# Design review: a minibinder for an Asgard group YbjN domain-containing protein

Target sequence: MTMPEIPETLEKVKGWLDELNLNYFVSQKGNDIMLPYKIEGRTFDVRIAIGPDWMQLFCQIMTTAEIPEDLSEAIHSALLLANFNLNEVTYSIDPEGNIYSENDLPVNTDLVTFKSELGAVVFGYQYFYEQIAPKIGGKVQEMSKQKLGIT

Starting binder sequence: MEITDKDGVLTITIEGDRDELVAALRAHGVPVLDDDDEEDLIFLAKIQGARVLMELGGDVDAVESIEVSEEDGNIVIRVRRKQ

Predicted complex (target, then binder):
């Protein structure tokens, strides 16, 4: 057997989060982690969803309710350009149109890679509100002030 | 949503059903997936309860339990502290 079972992957990830001195909560099902990530006085949630072959690290950028209809195309174009220009940062949308910063990792990854990809998810959140949202303008720019403020 | 803190129990009440819980979670920045089941949503709701406690100056290490229930058309999150 070369692929870890979900409980083995969970214990590995918990060990890495402990080593990184990060706080987290584990679902009772044992395949989901919520990590309230704190940086520069603000907190936002990172989820780690653990599957049999892949784990997904992701955080919410904008909900469909938050996206102004007249700015949706500009936002999507900016996200695609950012995906092209940035290393390790991936923006995505779900079937409802909610926007995330995310990365997928094979479950047999290592701490160095895990740390880098987690950092990229966090950076994706920061980059969106610090760099993308102000250039979009309007209500999206107004949101960046709220998201970057102290919660 | 309504928040009360009485007798060592922080109570968070969300009026409505699953859709209102999902909307409330997303409004607070909690990443919710379209295919999350009830057990997933309970997990996320418990995390939101712990966050509200910390935002009010509470200590998450002092938490004894977090329960999520459906009461009279509301979703109720109760964060109980150790005595």
């Amino acid at each position: 057997m070369t692929m870890p079972e979900i409980p083995e992957t969970l214990e590995k990830v918990k060990g890495w989060l402990d080593e990184l001195n990060l706080n987290y909560f584990v679902s009772q099902k044992g395949n989901d982690i919520m990590l309230p990530y704190k940086i520069e006085g603000r907190t936002f949630d990172v989820r780690i969803a653990i599957g049999p072959d892949w784990m997904q690290l992701f955080c919410q950028i904008m909900t469909t309710a938050e996206i102004p209809e007249d700015l949706s195309e500009a936002i999507h174009s900016a996200l695609l350009l950012a995906n092209f220009n940035l290393n390790e940062v991936t923006y995505s949308i779900d079937p409802e149109g909610n926007i995330y910063s995310e990365n997928d990792l094979p479950v047999n990854t290592d701490l160095v890679t895990f740390k880098s990809e987690l950092g990229a998810v966090v950076f994706g959140y920061q980059y969106f509100y610090e760099q993308i949202a102000p250039k979009i303008g309007g209500k999206v720019q107004e949101m960046s002030k709220q998201k970057l403020g102290i919660t | 949503m309504e928040i009360t803190d009485k007798d060592g129990v922080l109570t968070i009440t969300i009026e409505g059903d699953r859709d209102e819980l999902v909307a409330a979670l997303r409004a607070h920045g909690v990443p919710v997936l379209d295919d999350d089941d009830e057990e997933d949503l309970i997990f996320l709701a418990k995390i939101q309860g712990a966050r509200v406690l910390m935002e009010l100056g509470g200590d998450v290490d002092a938490v004894e339990s977090i329960e999520v229930s459906e009461e009279d058309g509301n979703i109720v999150i109760r964060v109980r502290r150790k005595q």

All structures and binding effects described here were predicted by computation, not measured in a laboratory.

## The binder's loop and second helix

Trial 1 made V32M, F43E and I47V in the starting binder, and the predicted interface was far less stable. Binder F43 had lain against target F25, V26, S27, D32 and M34, with binder I47 also covering F25 and M34. The variant could not be placed reliably. A glutamate beside target D32, on a largely nonpolar patch, was a likely liability, though it was not tested alone.

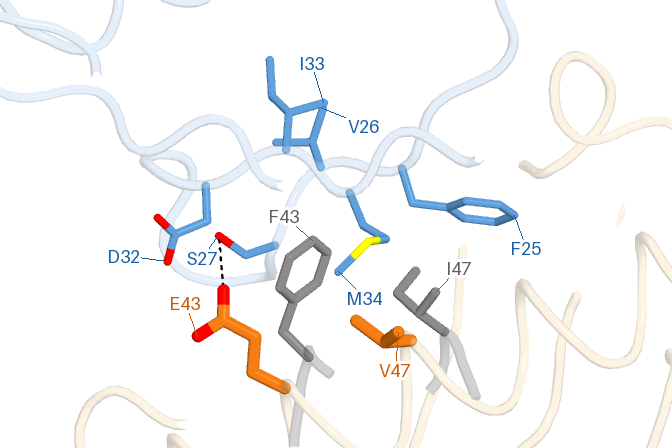
F43E and I47V near target F25, D32 and M34, with old side chains gray, new ones orange and target residues blue. Throughout, dashed lines are the polar contacts of just the one model drawn; only those that persist from model to model count as bonds in the text.

Trial 2 made V30I and L33R, and the modelled grip was far tighter than the starting design's. Binder I30, like the valine, only grazed target M34, D45 and Q60. Binder R33 kept the leucine's packing on target F58 but brought a positive charge near target R47. These contacts did not explain the gain. Both changes were carried forward.

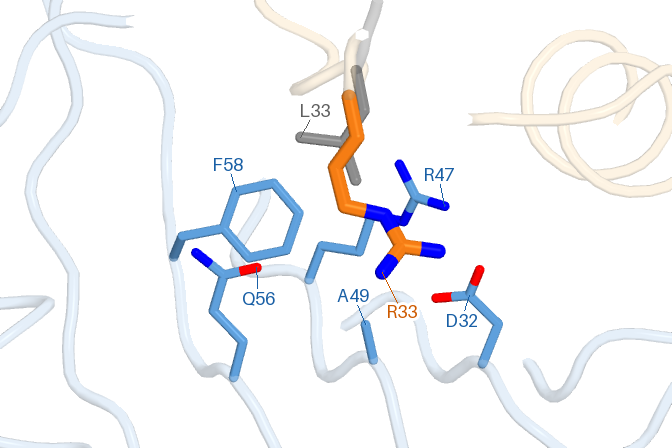
L33R near target R47, Q56 and F58.

Trial 3 combined P31N, D36K and V60M, which pushed predicted binding far below the best design so far. Binder P31 had rested on target M34, R47 and F58 and made a backbone hydrogen bond to R47. Binder D36 had formed a salt bridge with that arginine, and binder V60 had touched target F25. No dependable complex emerged, perhaps because the loop lost proline's rigidity while lysine turned an attraction into a repulsion.

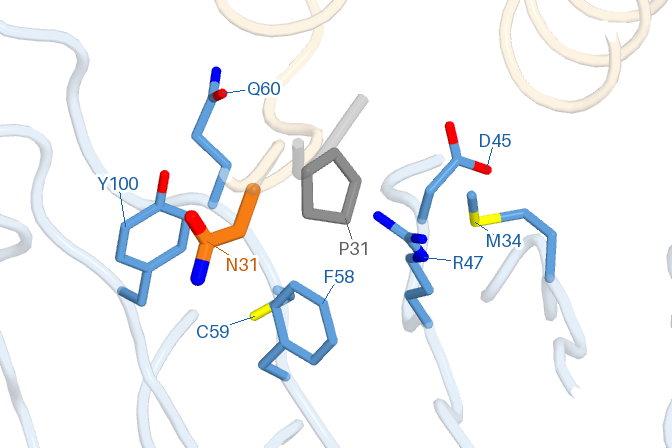
P31N, overlaid on the earlier pose, near target M34, R47 and F58.

Trial 4 looked at P31F, R33Y and D37E, and the prediction was sharply reduced binding, with no clear placement. Binder P31 and R33 had shared target F58, so two aromatic replacements may have crowded that surface. D37E kept the charge that had paired with target K29 but lengthened its reach.

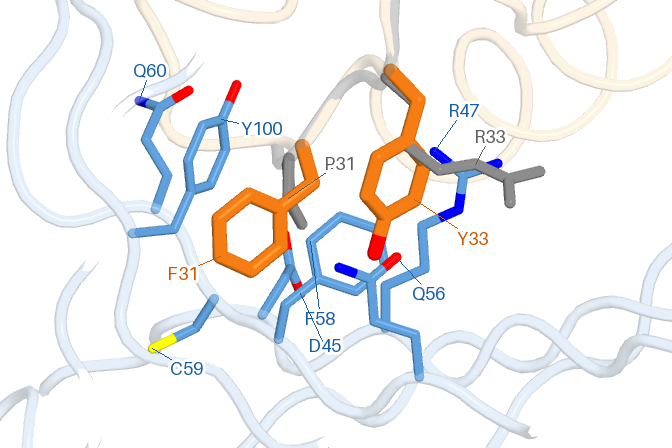
P31F and R33Y, overlaid on the earlier pose, near target R47, F58 and Y100.

After D36V, L44F and I47R in trial 5, the computed interface was much less stable and its geometry uncertain. Binder D36 and L44 had both engaged target R47, one by charge and one by packing. Valine could not keep the salt bridge, and arginine at binder position 47 probably suited nonpolar target F25 and M34 poorly.

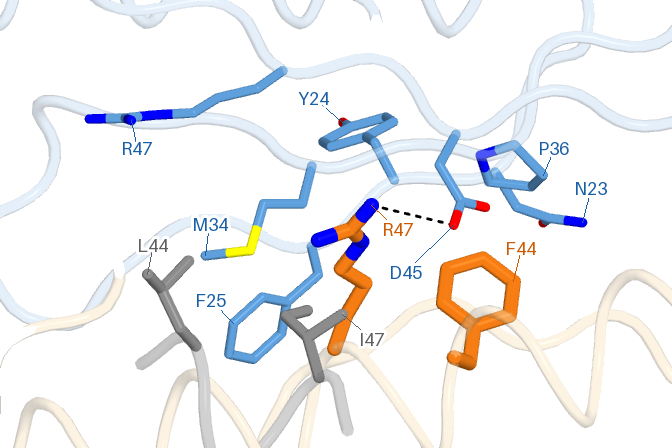
I47R and L44F near target F25, M34 and R47.

Trial 6 introduced R33I, F43I and L44V, and the expected grip was far looser, with no settled binding mode. Smaller, branched side chains replaced those that had reached target F58, the patch around target F25, and target R47. Nonpolar character alone was apparently insufficient at these positions.

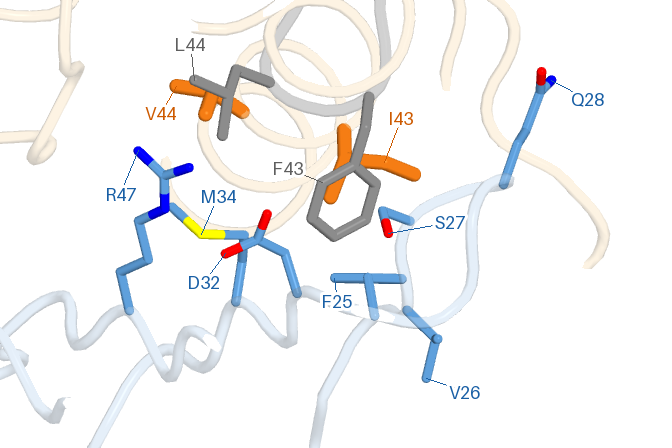
F43I and L44V near target F25, M34 and R47.

## The loop beside target F58 and the acidic patch

In trial 7, A23D, P31V and I47V pushed predicted binding steeply downward. Binder V31 kept the backbone bond to target R47, left target M34 and added packing on target C59, Q60 and Y100. Binder V47 held target M34 but lost target F25, while binder position 23 still made no steady contact. Elsewhere, binder R33 gained a hydrogen bond to target Q56, and binder R26 came off target T63. The lost packing may have outweighed the additions.

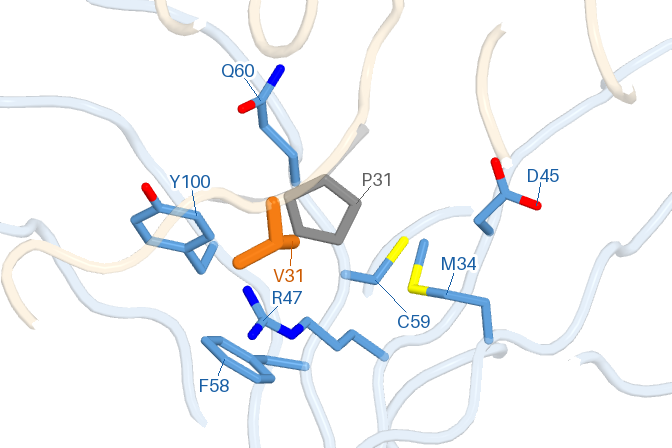
P31V near target R47, F58, Q60 and Y100.

Trial 8 examined P31T, R33D and D34N, and the predicted call was much weaker binding. D34N removed a negative charge near target D94 and E96, which ordinarily would ease repulsion. Any benefit was perhaps overwhelmed by replacing both binder residues on target F58, but the complex was too uncertain to tell.

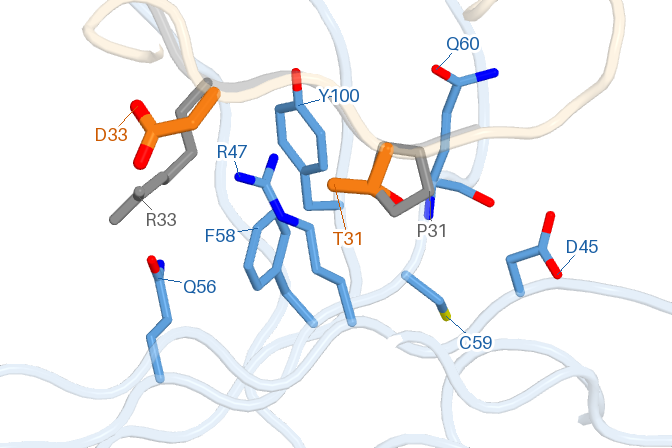
P31T and R33D, overlaid on the earlier pose, near target R47, Q56 and F58.

After E20A, D34S and V60P in trial 9, the modelled interface was more stable. Binder D34 had packed against target P95, close to acidic D94 and E96, whereas the neutral serine only brushed P95. Binder position 20 had no steady contact either way, and V60P gave up the contact with target F25. Relief of repulsion was a plausible, though unisolated, cause. This variant became the best design so far.

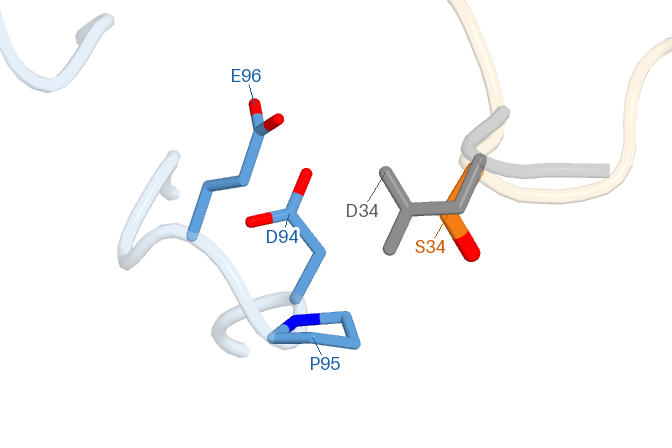
D34S near target D94, P95 and E96.

Trial 10 made I30Y, P31M and S34G in that design, and the predicted grip was far looser. Binder P31 had sat against target R47, F58 and C59, while its two changed neighbours had touched the target only lightly. The new contacts could not be assigned. Losing proline and adding glycine may have left the loop too flexible.

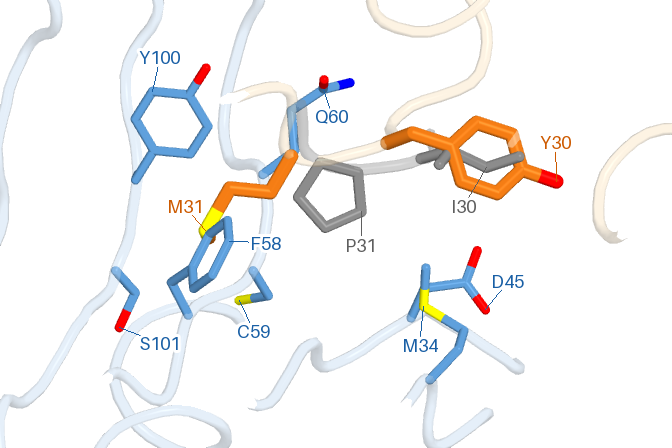
P31M and I30Y, overlaid on the earlier pose, near target M34, F58 and Q60.

Trial 11's P31S, R33T and I47V drove computed binding far downward and left no trustworthy arrangement. Small polar residues probably covered target F58 less well than proline and arginine had. The valine may again have fallen short of target F25, as in trial 7.

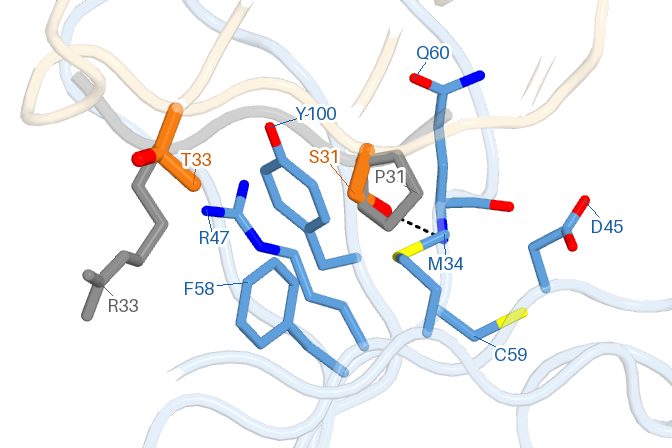
P31S and R33T near target R47, F58 and C59.

## The helix face over target F25 and M34

Trial 12 tested D37F, L44Q and I47L, and the prediction was greatly reduced binding, without a well-defined complex. Phenylalanine could not maintain binder D37's salt bridge to target K29. Glutamine put a polar group where binder L44 had leaned on target R47, and leucine altered the shape facing target F25 and M34. Any of these could have contributed.

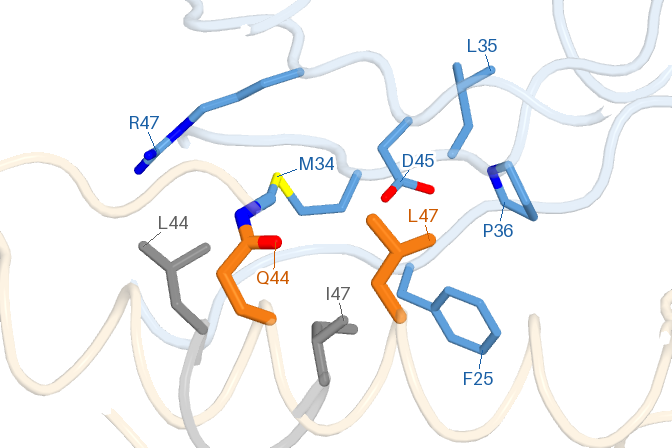
I47L and L44Q near target F25, M34 and R47.

With P31W, F43P and I47M in trial 13, the interface was predicted to be far less stable, and the binder's position was unresolved. Tryptophan may have been too bulky for the proline's site against target R47, F58 and C59. F43P removed the ring covering target F25 and M34 and probably disturbed the helix, since proline lacks a backbone hydrogen-bond donor.

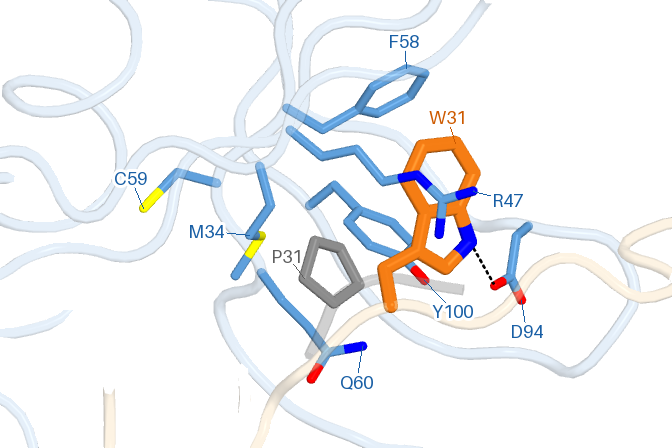
P31W near target R47, F58 and Y100.

Trial 14 introduced I30T, F43L and I47L, and the modelled grip was much looser, with no reliable fit. Both helix positions facing target F25 and M34 stayed nonpolar. As in trial 6, this suggested that side-chain shape mattered, although the polar threonine in the loop could also have been responsible.

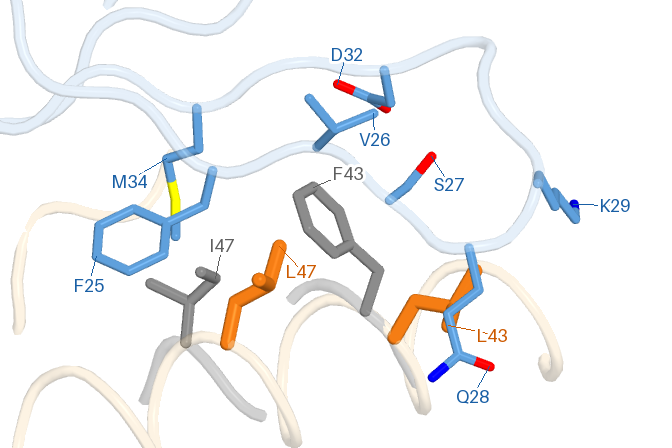
F43L and I47L near target F25, S27 and M34.

## The binder's first helix and supporting scaffold

In trial 15, R26D, P31K and E39D sent predicted binding sharply downward. Binder R26 had formed salt bridges with target D94 and E96, a backbone hydrogen bond to target Q60, and packing on target Q60, T63 and N98. Binder E39 had rested against target K29. No convincing pose remained, plausibly because the new D26 faced the target's acids and K31 approached target R47.

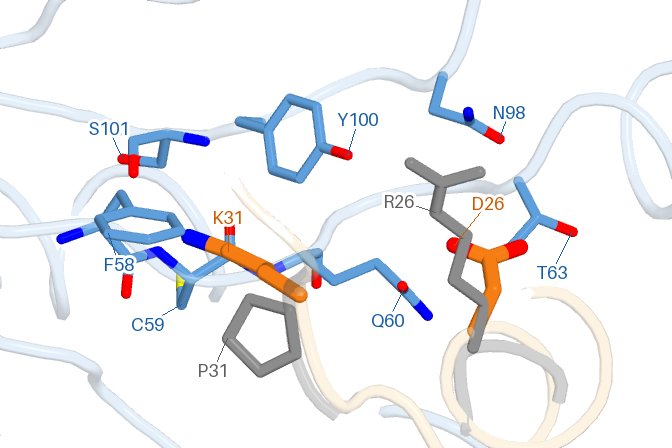
P31K and R26D, overlaid on the earlier pose, near target F58, Q60 and T63.

Trial 16 looked at T13V, I14V and Q48M, and the predicted call was enhanced binding. Binder positions 13 and 14 lay in the second strand and position 48 in the second helix. None touched the target steadily before or after, so contacts offered no explanation, though an effect on the binder's own fold was possible. All three changes were kept.

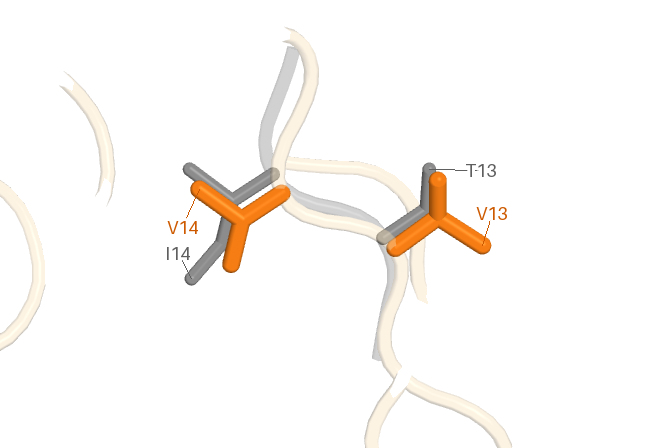
T13V and I14V, with no target residue close enough to be drawn.

## The whole interface

The best design overall came from trial 16 and carried T13V, I14V, E20A, V30I, L33R, D34S, Q48M and V60P. Its predicted binding was far better than the starting design's, and its interface was modelled with confidence.

Final binder sequence: MEITDKDGVLTIVVEGDRDALVAALRAHGIPVRSDDDEEDLIFLAKIMGARVLMELGGDPDAVESIEVSEEDGNIVIRVRRKQ

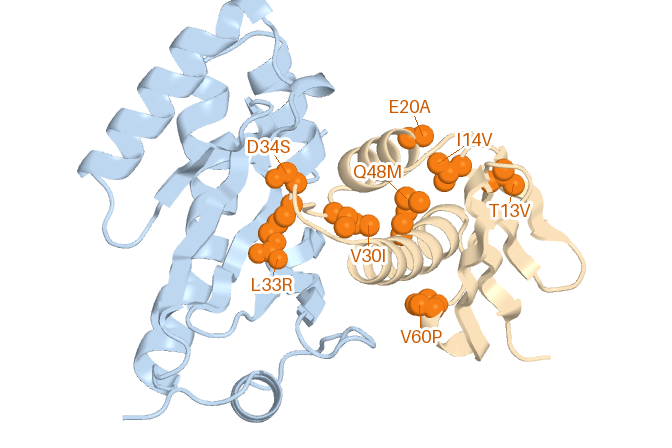
The final complex, with the target pale blue, the binder pale orange and side chains that differ from the start as orange spheres.

The predictions favored keeping binder proline 31 against target R47, F58 and C59, with backbone hydrogen bonds from binder positions 31 and 32 to target R47 and Y100. On the binder's second helix, they favored aromatic F43 and branched I47 over target F25 and M34, and nonpolar L44 against target R47. Every variant that replaced binder P31, F43, L44 or I47 fared far worse, though always with other changes present.

Around that core, the favored designs retained complementary charges: binder R26 with target D94 and E96, binder D36 with target R47, binder D37 and D40 with target K29, and binder R51 with target D45. Predicted gains came with binder I30 and R33 together, with a set that included neutral S34, and with changes away from the interface. The predictions argued against combinations that reversed or removed the paired charges, put charge on the target's F25 and M34 patch, or reshaped the binder's core side chains, even conservatively.